# Reshaping a minibinder for a copper-binding helix bundle

Our target was a four-helix bundle copper-binding protein from Verrucomicrobiota, possibly one domain of a larger protein: MWPPKFSDCIEACNTARRRCERLVTTALAQPDVNVVAATIAIARDCSRIATLTTQLLERGSKYAYPLCDLCAHACEELAKACDKHADIEAFSRCGEACRKCAQECGKLAKMKKPAKR

We began with this 67-residue minibinder: EEEEEEEEEDDDDDDEEKEIIREILIIVLRFLSRGRNSRVLVRIIAKWLNRHGVSEEELEAAVSEVT

Modelled complex:
Amino acid sequence: MWPPKFSDCIEACNTARRRCERLVTTALAQPDVNVVAATIAIARDCSRIATLTTQLLERGSKYAYPLCDLCAHACEELAKACDKHADIEAFSRCGEACRKCAQECGKLAKMKKPAKR
Amino acid sequence: EEEEEEEEEDDDDDDEEKEIIREILIIVLRFLSRGRNSRVLVRIIAKWLNRHGVSEEELEAAVSEVT
């Protein structure tokens, strides 16, 4: 269906999506939710962007590559936010998944431009 | 590594790229917010648009269009 190189990106996006949802649930249970509120907002957005990214990749949409670029940047921002609360396991795991997702999405985003041949 | 000698497809590749970016922006805004976007999301998108040469004015217009 899709090229093998999309598989790594799709898997990374799905992992990041799941970790984002686990992060939100954990964050809402924190004693002081306002300390993690900004991270919750980013995680919710990243979860949905990652979902859309996988859908466009599976569909072969011409919009998939530019969306991968956006997804990578959003995941990088979330990973930075996760680092602020790395003592919380769900945040640490989400940060790891987001960095992997950003890496894989970034590779695909670059392929659109340099892989013109 | 070869150079990016064929990086431009048409004479107006910047305009074409911006149009595609705008289309993606509308799709993303509709998909994510159903008419409302977090301040953090808007900041992330604005940085991304700036990288592609799309202004904050164009972002505001797209947000207005989907709301």

The site lay mainly along two helical stretches of the target, Ala41 to Gln55 and Lys62 to Glu77, where hydrophobic side chains mingle with charged ones. The starting binder could not be placed on the target with confidence. Every structure and every verdict on binding here came from calculation, not experiment.

## Design 1: N37V and L41I

The first changes fell at the binder's loop residue Asn37 and at Leu41 in helix 2, neither of which had reliable contacts to describe. Computed binding went up, and this became the current lead.

Ile41 lay against the target's Asp45 and Ile49, while Val37 found no lasting partner. The branched isoleucine may have helped seat the helix, but the two changes could not be separated.

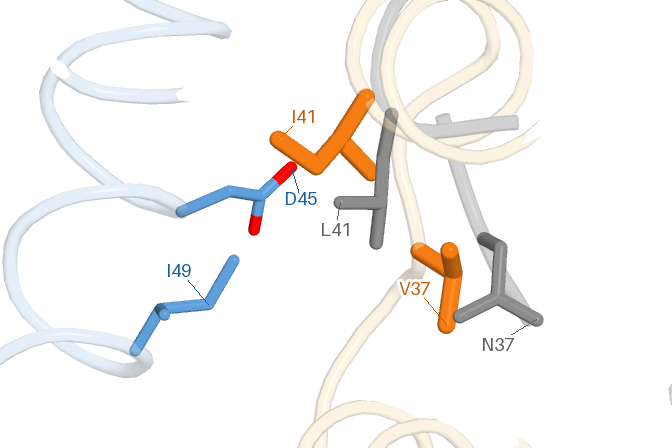
L41I and N37V with target Asp45 and Ile49; old side chains are gray, new ones orange and target residues blue. Each close-up shows one of several predicted models, with close polar atoms joined by dashes; the description keeps to bonds found in a majority of the models.

## Design 2: I20L and I44N

In the current lead, Ile20 of helix 1 rested on the target's Pro66. Ile44 of helix 2 nestled against the target's Ile42, Ala74 and Glu77, its backbone hydrogen-bonded to His73.

Replacing both was computed to be strongly unfavorable, and no dependable pose remained. A polar asparagine probably suited that partly hydrophobic patch poorly, though Leu20 may have contributed.

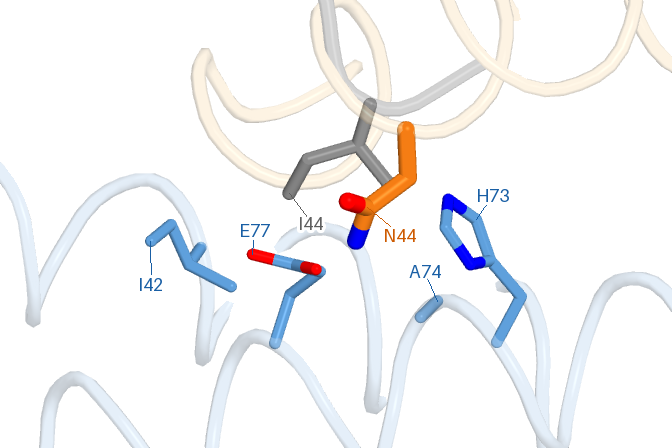
I44N, overlaid on the earlier pose, with target Ile42, His73, Ala74 and Glu77.

## Design 3: I44L

Here Ile44 alone changed, offering the target's Ile42, Ala74 and Glu77 a leucine of the same size. The design was inferior by the score, and its placement became uncertain. Hydrophobicity was apparently not enough: leucine branches one carbon farther from the backbone, so shape probably mattered too.

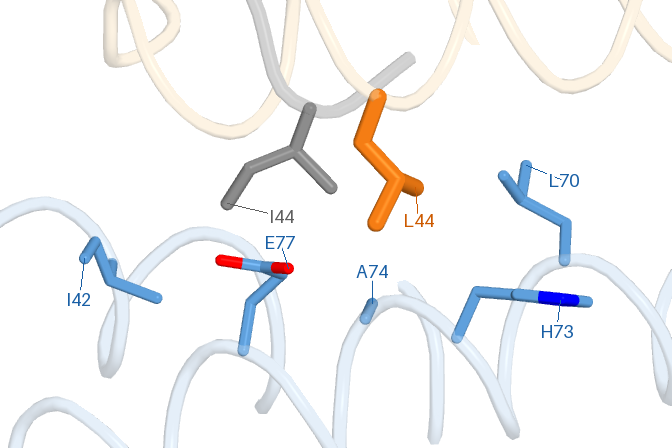
I44L with target Ile42, Leu70, His73, Ala74 and Glu77.

## Design 4: S33Q and W48T

The binder's loop residue Ser33 only grazed the target's Arg48. Its Trp48, in helix 2, covered the target's Asp69, Leu70 and His73 and hydrogen-bonded to Asp69.

With both changed, computed binding went down and the pose was no longer trustworthy. Threonine cannot span the surface of an indole ring, making it the likelier cause, although it was not tested alone.

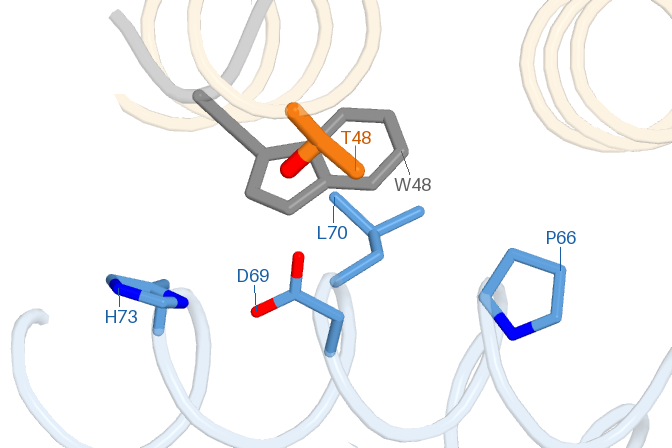
W48T with target Pro66, Asp69, Leu70 and His73.

## Design 5: F31L and L32R

Phe31 at the end of binder helix 1 and Leu32 just beyond it both leaned on the target's Arg48 and made backbone hydrogen bonds to it. Phe31 also reached the target's Leu52.

This pair proved far inferior by the score, with no clear docking position. Losing the ring, bringing a positive charge up to an arginine, or both could have been responsible.

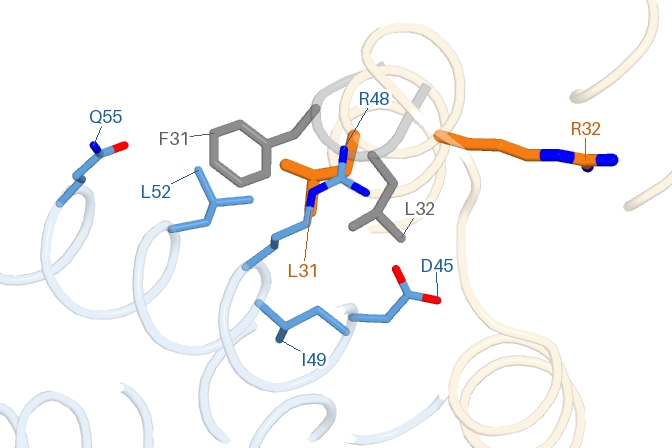
F31L and L32R, overlaid on the earlier pose, with target Asp45, Arg48, Ile49, Leu52 and Gln55.

## Design 6: I45R

Ile45, in binder helix 2, made only a glancing contact with the target's Leu70. With arginine there, computed binding went down sharply and the model could not settle on a pose.

A light contact, then, did not mean a free position. The long, charged side chain may have intruded on hydrophobic packing, either at the interface or within the binder.

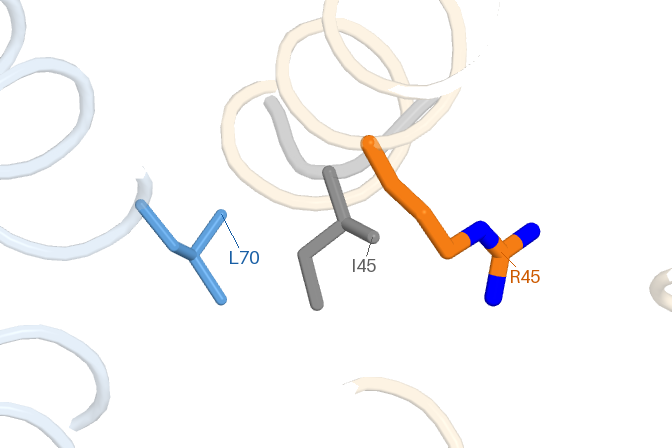
I45R with target Leu70.

## Design 7: R51T

Farther along binder helix 2, Arg51 hydrogen-bonded to the target's His73. Shortening it to threonine left computed binding about level, and the current lead stayed.

Thr51 made no persistent contact, and the backbone bond from binder Ile44 to His73 also disappeared, while binder Ile20 gained the target's Tyr63. Those hydrogen bonds were perhaps dispensable, or offset by the new packing.

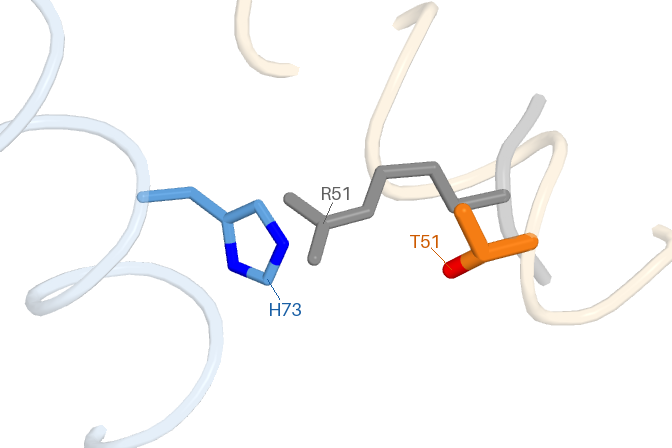
R51T with target His73.

## Design 8: L32W and V40N

Next came the binder's Leu32, which lay on the target's Arg48, and Val40 in helix 2, which touched the target's Ile42. The combination was computed to be highly unfavorable and yielded no reliable pose.

Tryptophan may have crowded the loop, while asparagine would have put a polar amide against a hydrophobic partner.

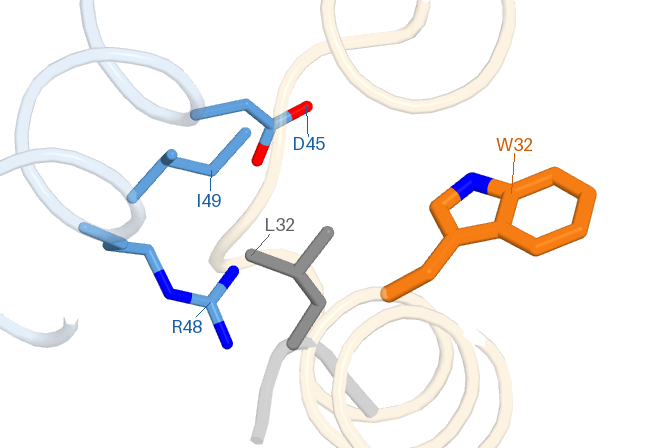
L32W, overlaid on the earlier pose, with target Asp45, Arg48 and Ile49.

## Design 9: E23M and R34L

Glu23 in binder helix 1 both packed against and hydrogen-bonded to the target's Tyr63. The loop residue Arg34 merely brushed the target's Arg48.

Making both hydrophobic gave a design inferior by the score, with an unresolved placement. Methionine is a poor substitute for a carboxylate as a hydrogen-bond acceptor, which could explain this, but Leu34 could not be excluded.

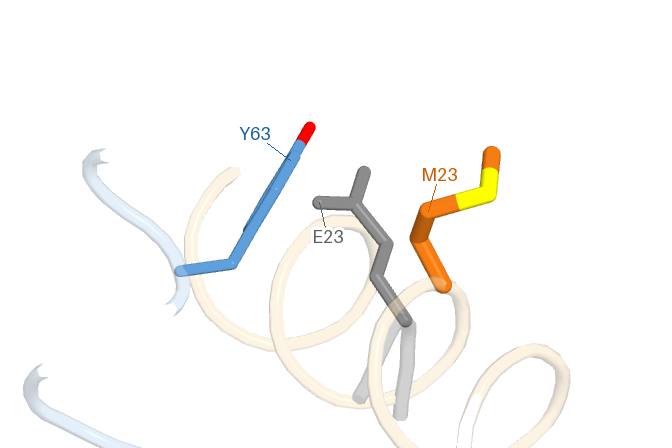
E23M with target Tyr63.

## Design 10: L32W and G35S

Tryptophan again replaced binder Leu32 beside the target's Arg48, now accompanied by serine at Gly35, which had skimmed that same arginine. Computed binding went down, though less steeply than in design 8, and the pose was again doubtful.

The shared change suggested that tryptophan was too bulky here. Still, removing a glycine can also strain a loop.

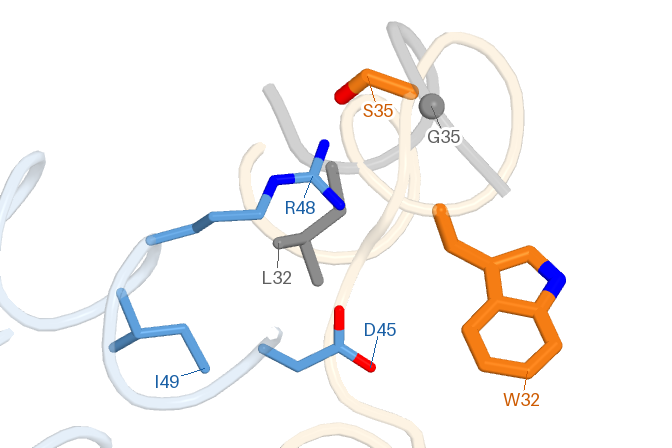
L32W and G35S, overlaid on the earlier pose, with target Asp45, Arg48 and Ile49.

## Design 11: I44P

Proline took the place of binder Ile44, the residue facing the target's Ile42, His73, Ala74 and Glu77. The result was markedly inferior by the score and could not be docked convincingly.

Proline lacks the backbone NH that a helix needs, so it probably distorted helix 2 where it met the target.

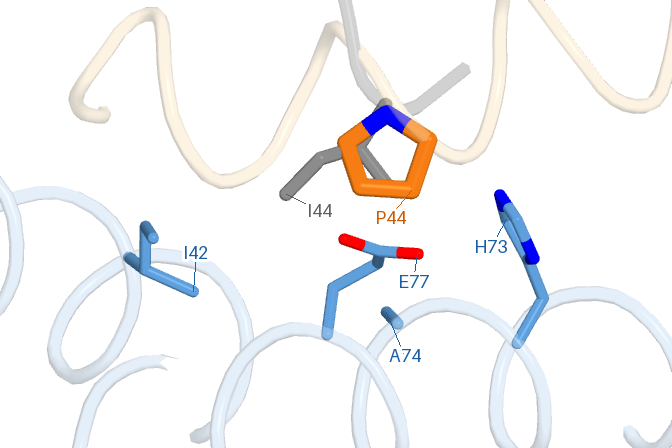
I44P, overlaid on the earlier pose, with target Ile42, His73, Ala74 and Glu77.

## Design 12: K47Q

Lys47 of binder helix 2 formed a salt bridge with the target's Glu77. Glutamine there was computed to be roughly neutral and was not kept.

Gln47 hydrogen-bonded to the target's His73, while binder Arg51 left His73 for a salt bridge with Asp69. Binder Ile20 also picked up the target's Tyr63. This polar edge seemed able to trade partners at little cost.

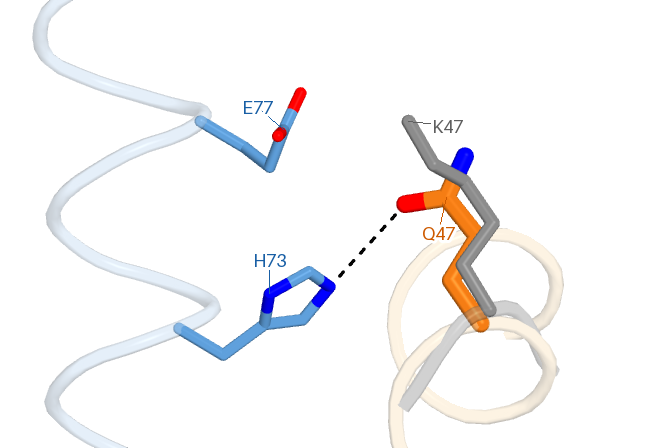
K47Q with target His73 and Glu77.

## Design 13: I24V and I44V

Two binder isoleucines each lost a carbon. Ile24 in helix 1 had touched the target's Tyr63, Pro66 and Leu67, and Ile44 had packed against Ile42, Ala74 and Glu77. The pair was computed to be favorable, and this design took over as the current lead.

Val24 kept Tyr63 and Leu67, while Val44 sat on His73, Ala74 and Glu77. Elsewhere, binder Ile20 moved from the target's Pro66 to Tyr63, Ile27 gained Leu52, and Ser38 gained Ile42. Binder Ile41 lost the target's Ile49, and Lys47 lost its salt bridge.

Unlike asparagine, leucine or proline, valine preserves isoleucine's branch next to the backbone. The smaller side chains may have let the helices settle better, though neither earned the credit alone.

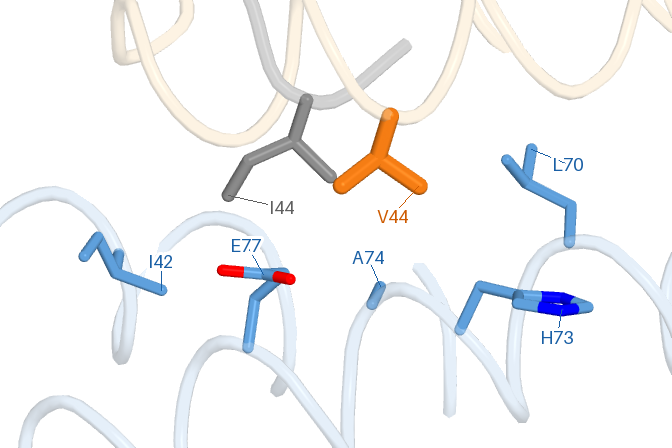
I44V with target Ile42, Leu70, His73, Ala74 and Glu77.

## Design 14: E23R and V28Y

Both changes lay in binder helix 1, where Glu23 hydrogen-bonded to the target's Tyr63 and Val28 touched its Leu70. Computed binding went down a long way.

Arg23 held no steady contact, and Tyr28 lay against the target's Ile49 instead. Binder Ile27, Phe31 and Ile45 lost the target's Tyr63, Thr51 and Leu70, respectively. New contacts from binder Glu16 to the target's Lys62, and His52 to Pro66, did not compensate. The large ring may have displaced the binder, compounding the lost hydrogen bond.

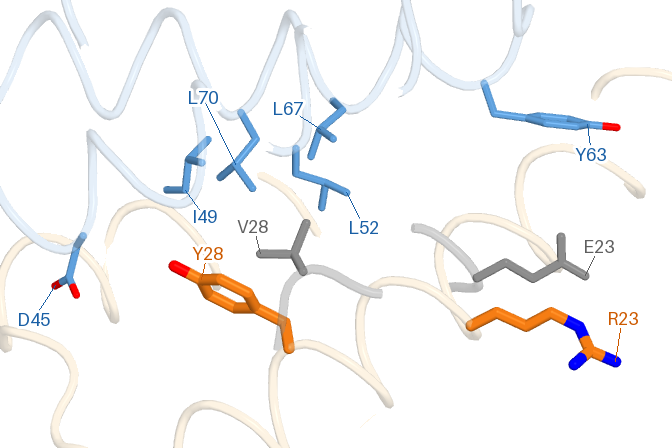
V28Y and E23R with target Asp45, Ile49, Leu52, Tyr63, Leu67 and Leu70.

## Design 15: E9Y

Glu9, early in binder helix 1, had no regular partner on the target. With tyrosine there, the design was about equal by the score, so the current lead remained. Tyr9 found no partner either, consistent with a position outside the interface.

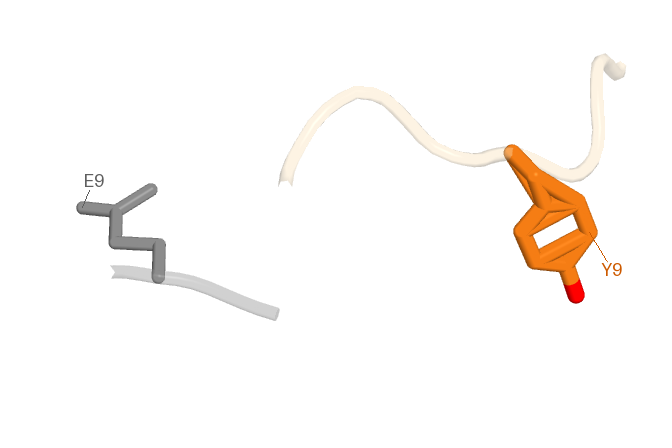
E9Y, with the old binder overlaid on the new pose and no target residue near enough to draw.

## Design 16: E9L and L32E

The binder's noncontacting Glu9 became leucine, while Leu32, now packed against the target's Asp45, Arg48 and Ile49, became glutamate. These changes were computed to be very unfavorable, and confidence in the pose vanished.

Since position 9 had tolerated tyrosine, Glu32 was the stronger suspect. Despite the nearby arginine, a carboxylate would have faced Asp45 and sacrificed hydrophobic packing.

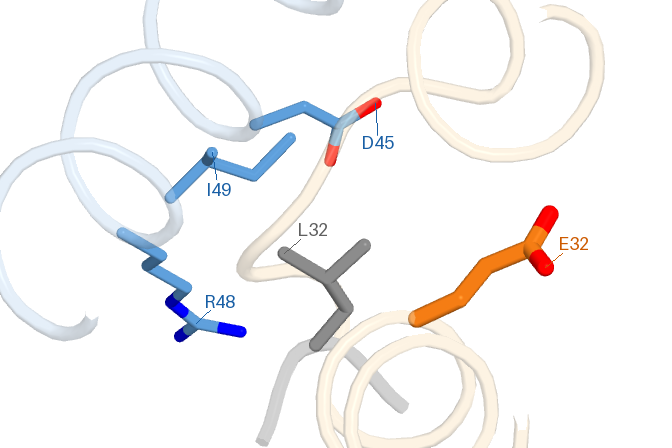
L32E, overlaid on the earlier pose, with target Asp45, Arg48 and Ile49.

## Design 17: E8G and I41M

Glu8 of binder helix 1 formed a salt bridge with the target's terminal Arg117, and binder Ile41 touched the target's Ile42, Asp45 and Ala74. Computed binding hardly moved, and neither change was retained.

Gly8 had no stable contact. Met41 kept Asp45 and Ala74 but exchanged Ile42 for Ile49, and binder Ser38 also lost Ile42. A flexible hydrophobic side chain seemed acceptable here, and the outlying salt bridge expendable.

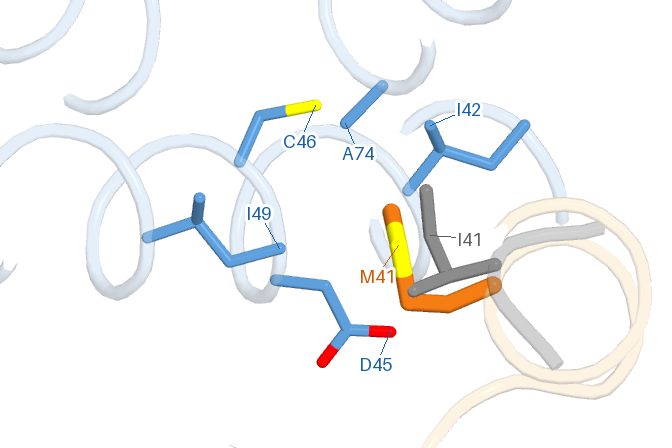
I41M with target Ile42, Asp45, Cys46, Ile49 and Ala74.

## Design 18: E23D and R51K

Both changes preserved charge. Binder Glu23 engaged the target's Tyr63, while Arg51 now bridged to the target's Asp69 and both packed against and hydrogen-bonded to His73. The pair was computed to be essentially neutral, leaving the current lead in place.

Asp23 maintained the packing and hydrogen bond with Tyr63, and Lys51 kept the salt bridge but gave up His73. Preserving these charged groups was apparently enough.

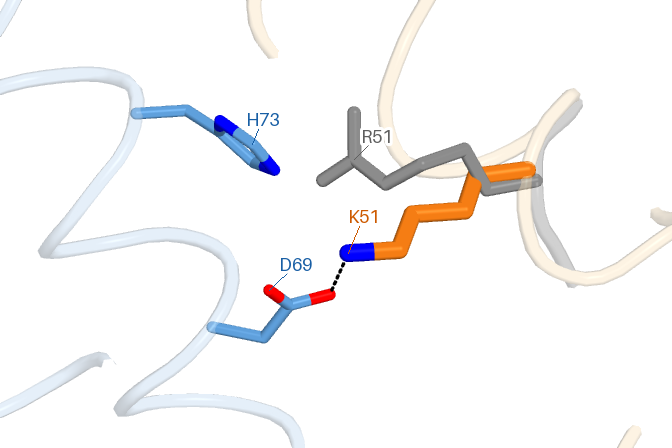
R51K with target Asp69 and His73.

## Design 19: V54L

Val54 sat in the loop after binder helix 2, without a consistent target contact. With leucine there, the design was superior by the score and became the current lead.

Leu54 made no consistent contact either. Binder Ile20 gained the target's Lys62, and Val24 lost Leu67. These shifts did not clearly explain the gain; an effect on the binder's own packing was possible.

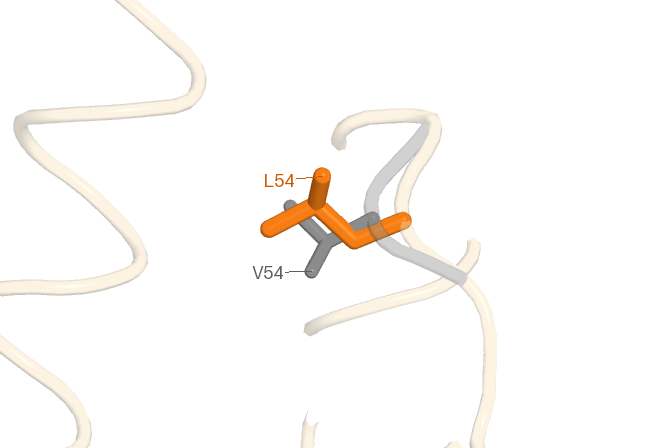
V54L, with no target residue near enough to draw.

## What the target wanted

Design 19 was the best overall, carrying I24V, N37V, L41I, I44V and V54L. It was far superior to the start by the score, with a confidently predicted interface.

Its sequence was: EEEEEEEEEDDDDDDEEKEIIREVLIIVLRFLSRGRVSRVIVRVIAKWLNRHGLSEEELEAAVSEVT

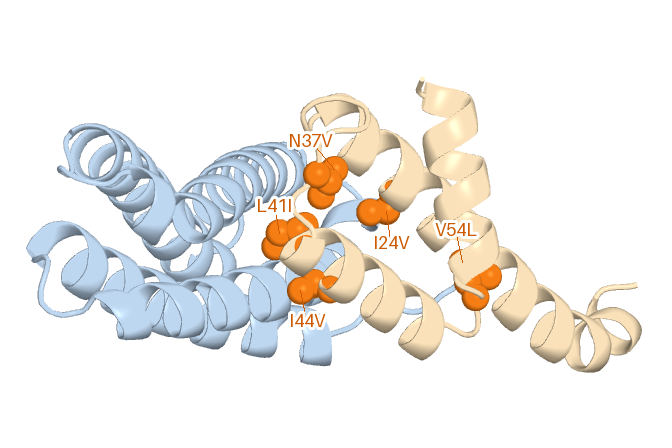
The final complex, with the target pale blue, the binder pale orange and side chains that differ from the start as orange spheres.

The predictions favored a hydrophobic face built from both binder helices. On helix 1, Ile20, Val24 and Ile27 gathered around the target's Tyr63, Val28 met Leu70, and Phe31 covered Arg48, Thr51 and Leu52. Binder Leu32 lay on the target's Asp45 and Arg48, and every design making it bulkier or charged fared worse, though always alongside another change.

On helix 2, the predictions favored compact hydrophobic residues: Val40 and Ile41 against the target's Ile42, Ile45 against Leu70, and a valine or isoleucine at position 44 over Ala74. Binder Trp48 supplied a broad ring across the target's Pro66, Asp69 and Leu70.

Among the polar contacts, an acidic residue at binder position 23 suited the target's Tyr63, and binder Ser38 hydrogen-bonded to Asp45. Positions 8, 9, 47 and 51 were more forgiving. The predictions argued most directly against leucine or proline at 44 and arginine at 45. From paired changes, they also cautioned against polar residues at 40 or 44, a large ring at 28, and shrinking the aromatics at 31 or 48.